# A nanobody interface with a dinitrogenase cofactor biosynthesis protein

The target is the dinitrogenase iron-molybdenum cofactor biosynthesis protein from Candidatus Bathyarchaeota archaeon.

Target sequence: MRVAVPASGKTLESPIDPRFGRSPYYLIVDTETMKHEILPNTRMSAPRGIEAARLVAGEGVDVVLAGALGPNSTDVLSQAGIKIVKGVRGTVKEAVEAFKNGELWK

Starting nanobody, numbered sequentially rather than by an antibody scheme: QVQLVETGGGLVQPGGSLRLSCTASGFTSDIKSVTWYRQAPGKQRELVAVIHLRLGKTNYTDSVRGRFTISRDNTKNMVYLQMNSLKPEDTAVYYCNVNFTDSWGQGTQVTVSS

This is the structural model for those sequences.
């Protein structure tokens, strides 16, 4: 699976950014290898988080793990067939590992 | 720059079928998803179908689910939208889009006469 996580930094030890649309980075994590790609949020200034959601959707991810998302970001991701897990806290690594272990059941 | 060309639109009777094609020219190696949108007069552009090319996963808006099929032909670098059981409410200009960008082609008109 490819999992996207809004992050305040570029590493798996980075905290999850609680604001999906205003996160400086999205880490795209392969749950099988735990390797990640860094996706800078070039849409951070756009309103309502729609453009950030489109940026993430364009990366071919299966799931988004996030703290909070607005209704417009949720709609974009859902229409793209991307699963959303809300209320996620901690580091990116902790969130992805919890997801893999079924601890974040959506 | 990626250029998108939509073809295959036309006039059909209710219950008819059309197959739309999306052809991308230019740098196609970075295409991860292809989406069909439509825009009826006086309405906002809406997502119709998406195909994610890595695993071939698809999704559809509810109003077309079971009637429309998005598919790809890897040998021709083309993506299709097969539209069956067409209804007057499917009348719109149809656009394809790559990677959920703001880049749009001219679109192709689909008209379903009642």
């Amino acid at each position: 699976m490819r999992v996207a996580v809004p992050a305040s930094g570029k590493t798996l030890e980075s905290p999850i950014d609680p604001r999906f649309g205003r996160s400086p980075y999205y880490l795209i994590v392969d749950t099988e290898t735990m390797k990640h790609e860094i996706l800078p949020n070039t849409r951070m200034s756009a309103p309502r988080g729609i453009e950030a959601a489109r940026l993430v959707a364009g990366e071919g991810v299966d799931v988004v793990l996030a703290g909070a998302l607005g209704p417009n970001s949720t709609d974009v991701l859902s229409q793209a067939g991307i699963k959303i897990v809300k209320g996620v806290r901690g580091t990116v690594k902790e969130a992805v590992e919890a997801f893999k272990n079924g601890e974040l059941w959506k | 720059q990626v250029q998108l060309v939509e073809t295959g639109g036309g006039l059909v009777q209710p219950g008819g079928s059309l197959r739309l094609s999306c052809t991308a020219s230019g740098f196609t190696s970075d295409i991860k998803s292809v989406t069909w949108y439509r825009q009826a007069p006086g309405k906002q552009r809406e997502l119709v179908a998406v195909i994610h090319l890595r695993l071939g996963k698809t999704n559809y808006t509810d109003s077309v689910r079971g009637r429309f099929t998005i598919s790809r032909d890897n040998t021709k670098n083309m993506v299709y939208l097969q539209m069956n059981s067409l209804k007057p409410e499917d009348t719109a200009v149809y656009y394809c889009n790559v990677n959920f960008t703001d880049s749009w082609g001219q679109g192709t008109q689909v008209t379903v006469s009642s």

Every structure and outcome here reflects how a prediction model sees the interface, and none is a laboratory measurement.

## CDR3 and the target helices

Trial 1 makes the CDR3 mutation D102Y, which ranks far lower than the starting design, our first reference. Binder Asp102 forms a salt bridge with target Arg54, although it also lies near the like charge of target Glu51. With tyrosine, the nanobody cannot be placed reliably. The salt bridge probably matters more than the repulsion.

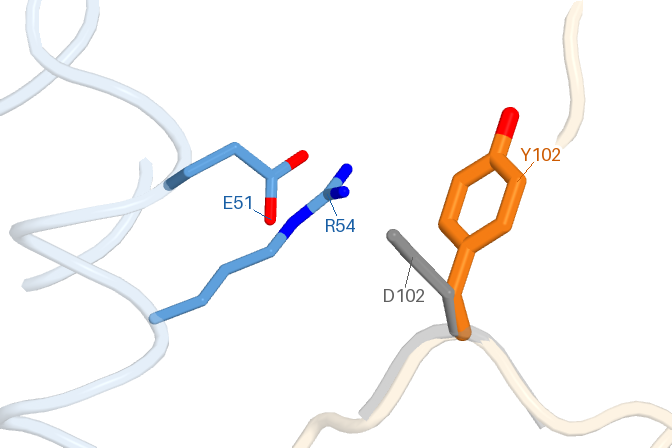
D102Y laid onto the reference pose, with the old side chain gray, the new one orange, and target Glu51 and Arg54 blue. Only one of the repeated predictions is pictured each time, with dashes for its possible hydrogen bonds; the description keeps to bonds found in a majority of the models.

Trial 2, F100S, is predicted to be tolerated, ranking about level with the reference, which stays. Binder Phe100 rests against target Arg54, Ala57, Gly58 and Ala80. With serine the pose shifts: the new residue makes backbone-mediated hydrogen bonds with target Arg43 and Arg54 and touches target Leu55. Binder Ser33, Tyr37 and Leu47 also gain contacts, which may offset the lost ring.

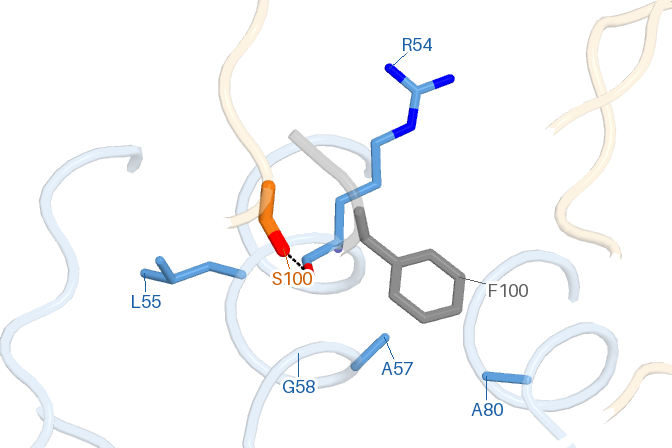
F100S with target Arg54, Leu55, Ala57, Gly58 and Ala80.

## CDR2 near target Arg2 and Gln79

In trial 3, R54W, the modelled interface deteriorates. Binder Arg54 lies against target Arg2, so removing its positive charge might look helpful, yet tryptophan leaves the pose uncertain. These contacts do not explain the loss.

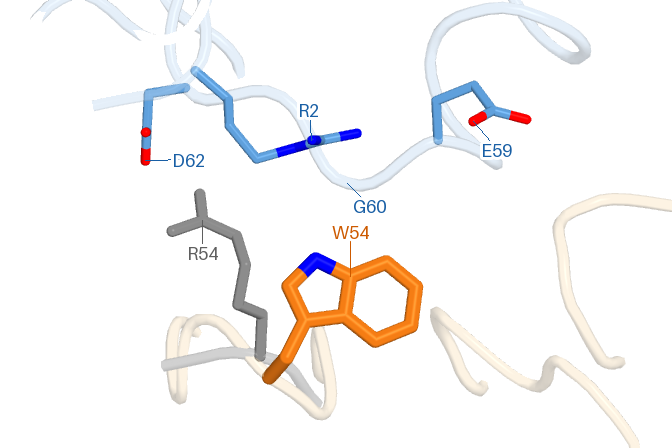
R54W with target Arg2, Glu59, Gly60 and Asp62.

Trial 4, N59F, is predicted to destabilize the complex. Binder Asn59 hydrogen-bonds to the backbone of target Gln79 and sits against target Gly81, whereas the variant has no dependable placement. Phenylalanine's side chain is bulkier and cannot make that bond, and either difference could be responsible.

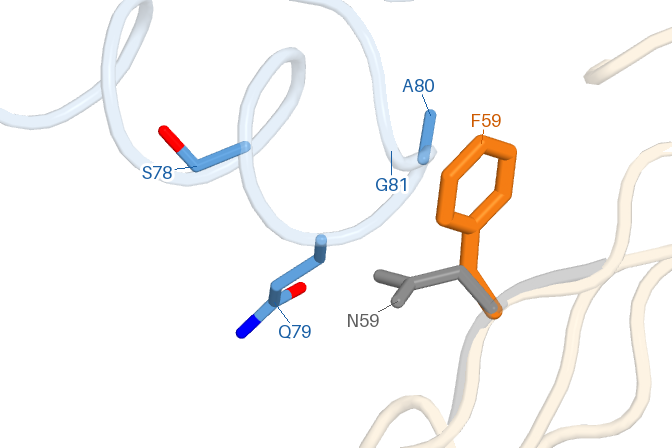
N59F laid onto the reference pose, with target Ser78, Gln79, Ala80 and Gly81.

## CDR3 and CDR1 around target Gly58

Trial 5, N99D in CDR3, ranks higher and becomes the reference. Binder Asn99 only grazes target Arg54 and Gly58, and the aspartate has no consistent target partner. Elsewhere, binder Tyr37 in the framework gains contact with target Gln79. The benefit may be indirect, since the residue's own contacts do not account for it.

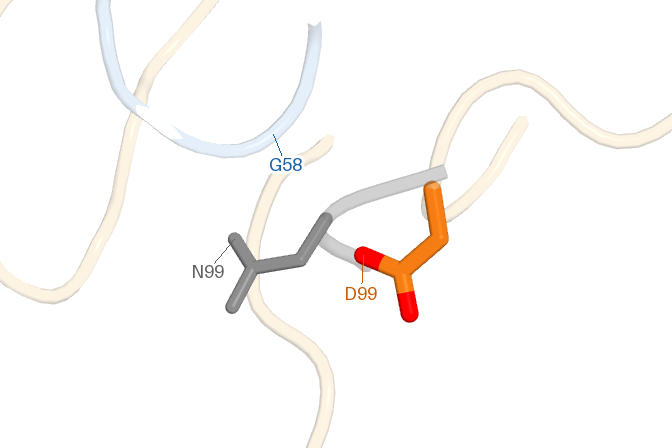
N99D with target Gly58.

With trial 6, K32R in CDR1, the modelled interface improves, and the mutation is carried forward. In the reference, binder Lys32 merely brushes target Gly58 and Glu59. Arginine forms a salt bridge with target Glu59, hydrogen-bonds to the backbone of target Arg54 and Leu55, and lies against target Leu55 and Gly58. Its broad guanidinium group donates hydrogen bonds in several directions, which plausibly lets it engage an acid and the helix backbone together.

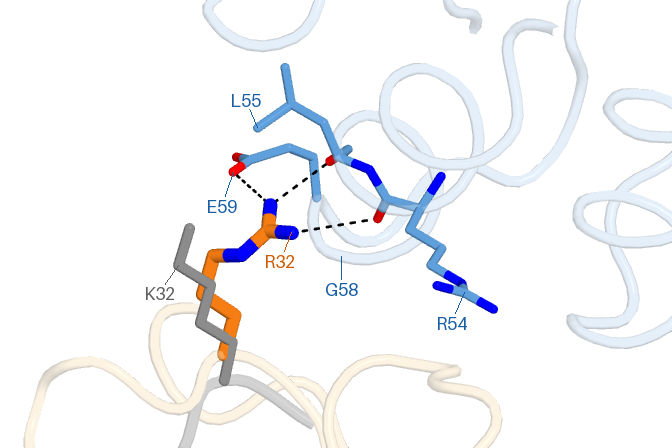
K32R with target Arg54, Leu55, Gly58 and Glu59.

## CDR2 and the loop at target Gly60

Trial 7, H52R, is predicted to be severely damaging. In the current reference, binder His52 rests on target Gly60; with arginine, no trustworthy pose emerges. Glycine has no side chain and leaves its backbone exposed, a surface that may suit a flat ring better than a long, charged chain.

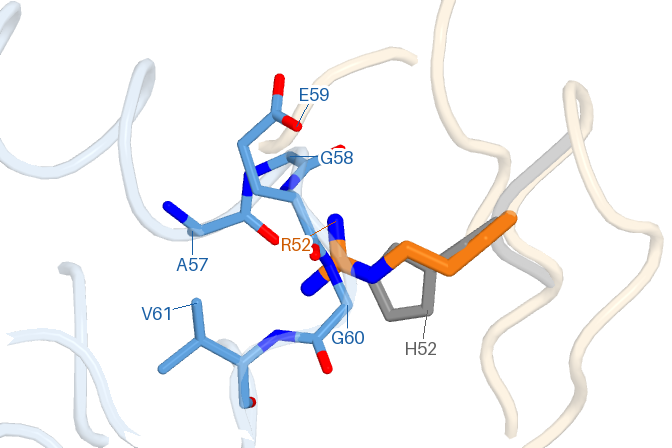
H52R laid onto the reference pose, with target Ala57 through Val61.

Trial 8, K57R, ranks lower. Binder Lys57 touches target Arg2 and Gly60 and forms a salt bridge with target Asp62. Arginine keeps the bridge and adds a hydrogen bond to the backbone of target Gly60, but brings its charge close to target Arg2. Repulsion may outweigh the new bond, so the same swap that helped at binder position 32 does not suit these neighbours.

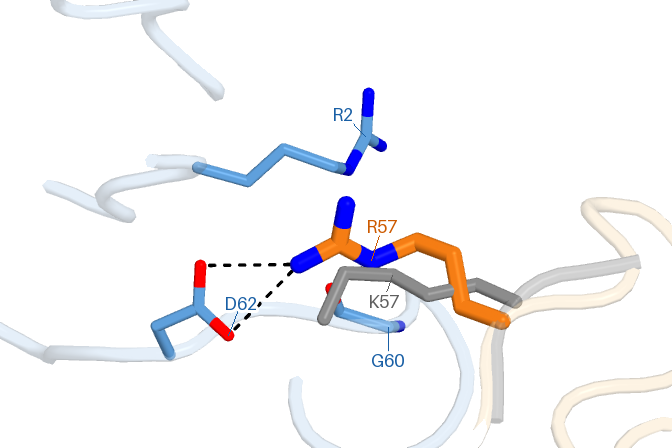
K57R with target Arg2, Gly60 and Asp62.

In trial 9, H52M, the modelled interface deteriorates sharply. The contact between binder His52 and target Gly60 gives way to an uncertain pose. Methionine is neutral, so added charge alone cannot explain the losses at this position. A missing ring fits both.

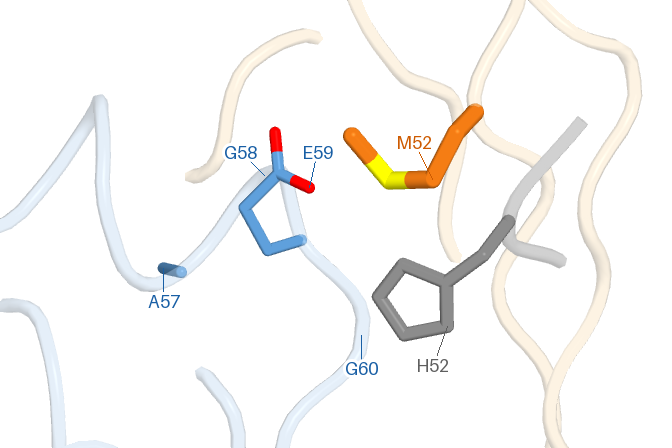
H52M with target Ala57 through Gly60.

## CDR1 and CDR2 around target Glu59

Trial 10, R32Q, is predicted to destabilize the complex greatly. Binder Arg32 engages both target Glu59 and the nearby helix backbone, and without it the nanobody finds no reliable position. Glutamine can donate hydrogen bonds but is shorter and uncharged. Taken with the lysine comparison, this suggests that both charge and guanidinium geometry matter.

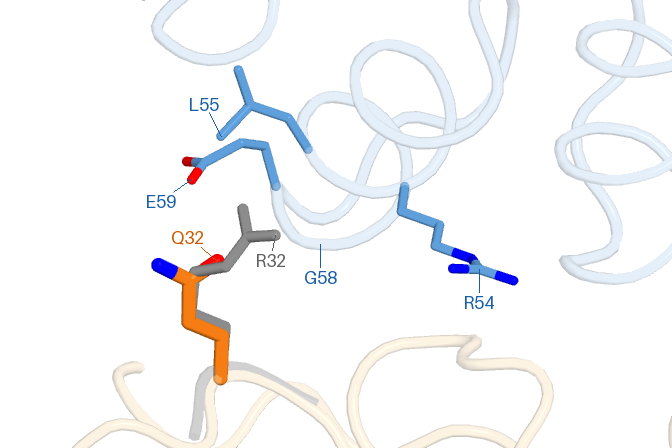
R32Q laid onto the reference pose, with target Arg54, Leu55, Gly58 and Glu59.

Trial 11, S33A/H52Y, is predicted to be advantageous, and both mutations enter the reference. In CDR1, binder Ser33 hardly reaches target Gly58, and alanine makes no lasting contact. In CDR2, tyrosine covers target Gly58 and Gly60, where histidine rested on Gly60 alone. Binder Lys57 also gains a hydrogen bond to the backbone of target Gly60. The larger ring is a plausible cause, but the mutations arrive together, so neither can take the credit alone.

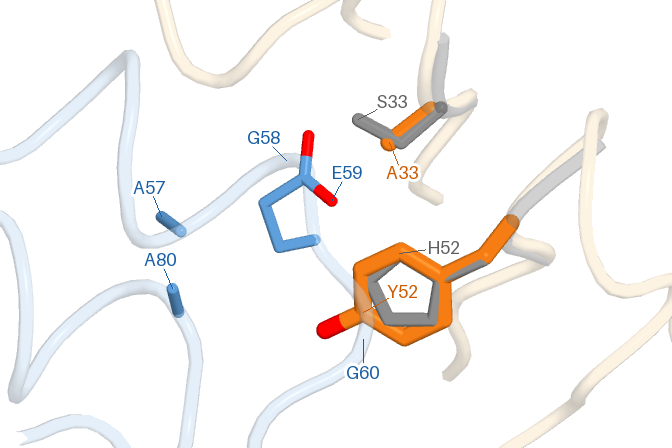
S33A/H52Y with target Ala57 through Gly60 and Ala80.

## CDR2 from target Gly58 to Glu37

Trial 12, Y52T, ranks far lower. Binder Tyr52 spans target Gly58 and Gly60, while the threonine variant cannot be positioned with confidence. Threonine keeps a hydroxyl, but its short, branched side chain probably cannot cover that surface.

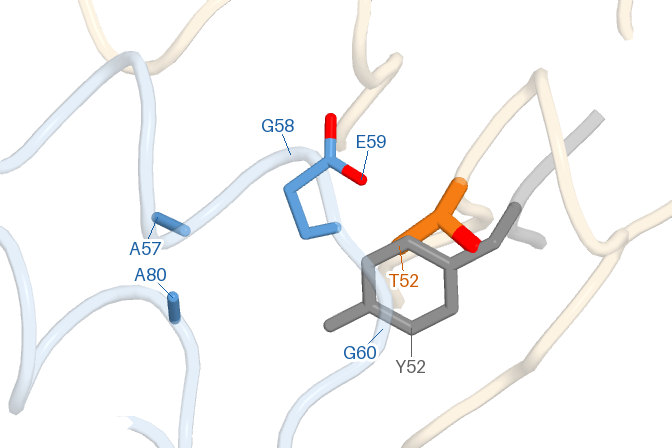
Y52T with target Ala57 through Gly60 and Ala80.

Trial 13, R54Y, is predicted to be damaging. In this reference, binder Arg54 forms salt bridges with target Glu37 and Glu59, despite remaining near target Arg2. Tyrosine holds no steady contact, and a hydrogen bond gained between binder Arg32 and the backbone of target Arg54 does not compensate. Attraction to the acids likely outweighs the repulsion here, though those bridges were not seen when tryptophan was tried.

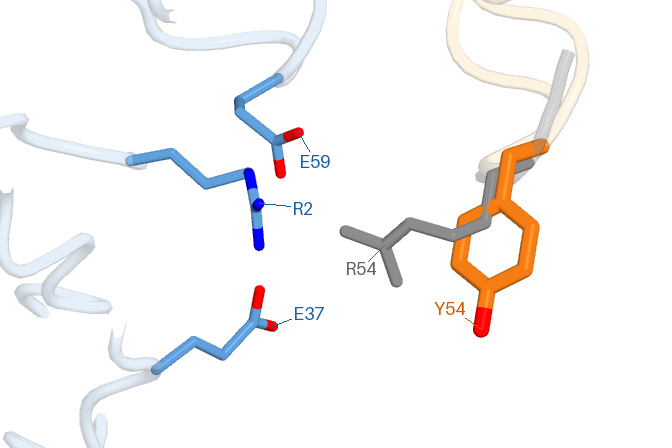
R54Y with target Arg2, Glu37 and Glu59.

With trial 14, Y52L, the modelled interface deteriorates greatly. Removing the binder's ring from target Gly58 and Gly60 leaves the placement in doubt. Leucine is hydrophobic but not flat, which suggests that hydrophobicity alone is insufficient.

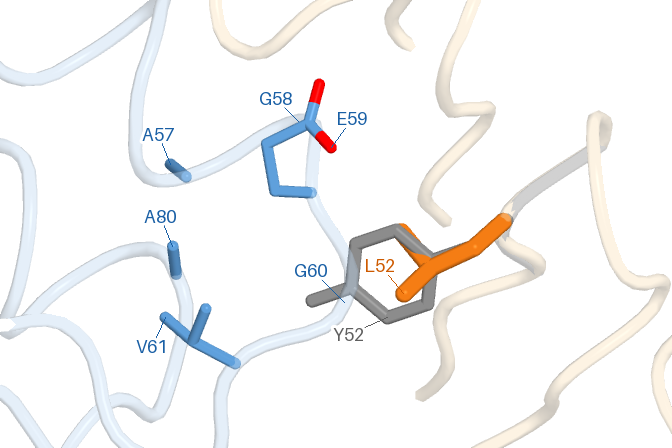
Y52L laid onto the reference pose, with target Ala57 through Val61 and Ala80.

Trial 15, Y52M, is predicted to destabilize the complex severely. No convincing pose replaces the fit of binder Tyr52 over the target glycines. Methionine has now fallen far short of both histidine and tyrosine, so its flexibility seems a poor substitute for a rigid face.

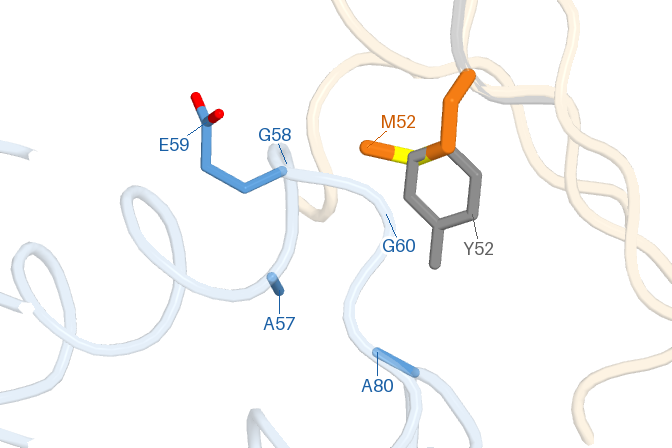
Y52M laid onto the reference pose, with target Ala57 through Gly60 and Ala80.

Trial 16, Y52K, ranks far below the reference. Lysine could in principle pair with target Glu59, but the pose becomes unreliable once the ring over target Gly58 and Gly60 is gone. As with arginine at this position, positive charge appears unable to replace shape.

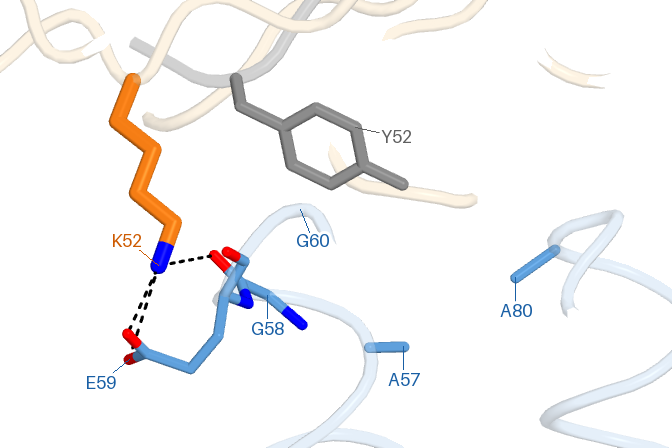
Y52K with target Ala57 through Gly60 and Ala80.

## The whole interface

The best design comes from trial 11 and carries K32R/S33A/H52Y/N99D. It ranks far higher than the start, and its interface is predicted with confidence.

Final sequence: QVQLVETGGGLVQPGGSLRLSCTASGFTSDIRAVTWYRQAPGKQRELVAVIYLRLGKTNYTDSVRGRFTISRDNTKNMVYLQMNSLKPEDTAVYYCNVDFTDSWGQGTQVTVSS

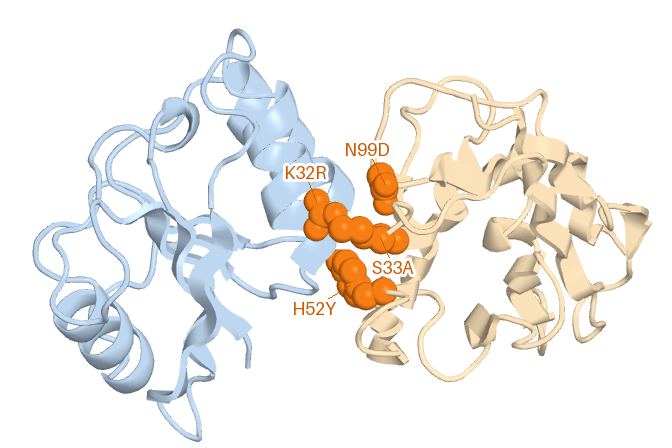
The final complex, with the target pale blue, the binder pale orange and the side chains that differ from the start as orange spheres.

The predictions favor a binder that lays a flat ring over target Gly58 and Gly60 and meets the surrounding acids with positive side chains. The ring belongs at binder position 52, as tyrosine in the best design. Arginine is favored at position 32, for target Glu59 and the helix backbone, and at position 54, for target Glu37 and Glu59. Lysine is preferred at position 57, where it pairs with target Asp62.

Around this core, binder Tyr37 hydrogen-bonds to the backbone of target Gln79 and binder Leu55 leans on target Arg2, though neither was varied. Binder Phe100 covers target Ala57 and Ala80, but serine is tolerated there in the starting design. The predictions also favor aspartate at binder positions 99 and 102 and asparagine at 59, although none is a steady contact in the final model.

The changes to avoid, as modelled, are non-aromatic side chains at binder position 52, glutamine at 32, arginine at 57 beside target Arg2, and bulky aromatics in place of the polar residues at binder positions 54, 59 and 102.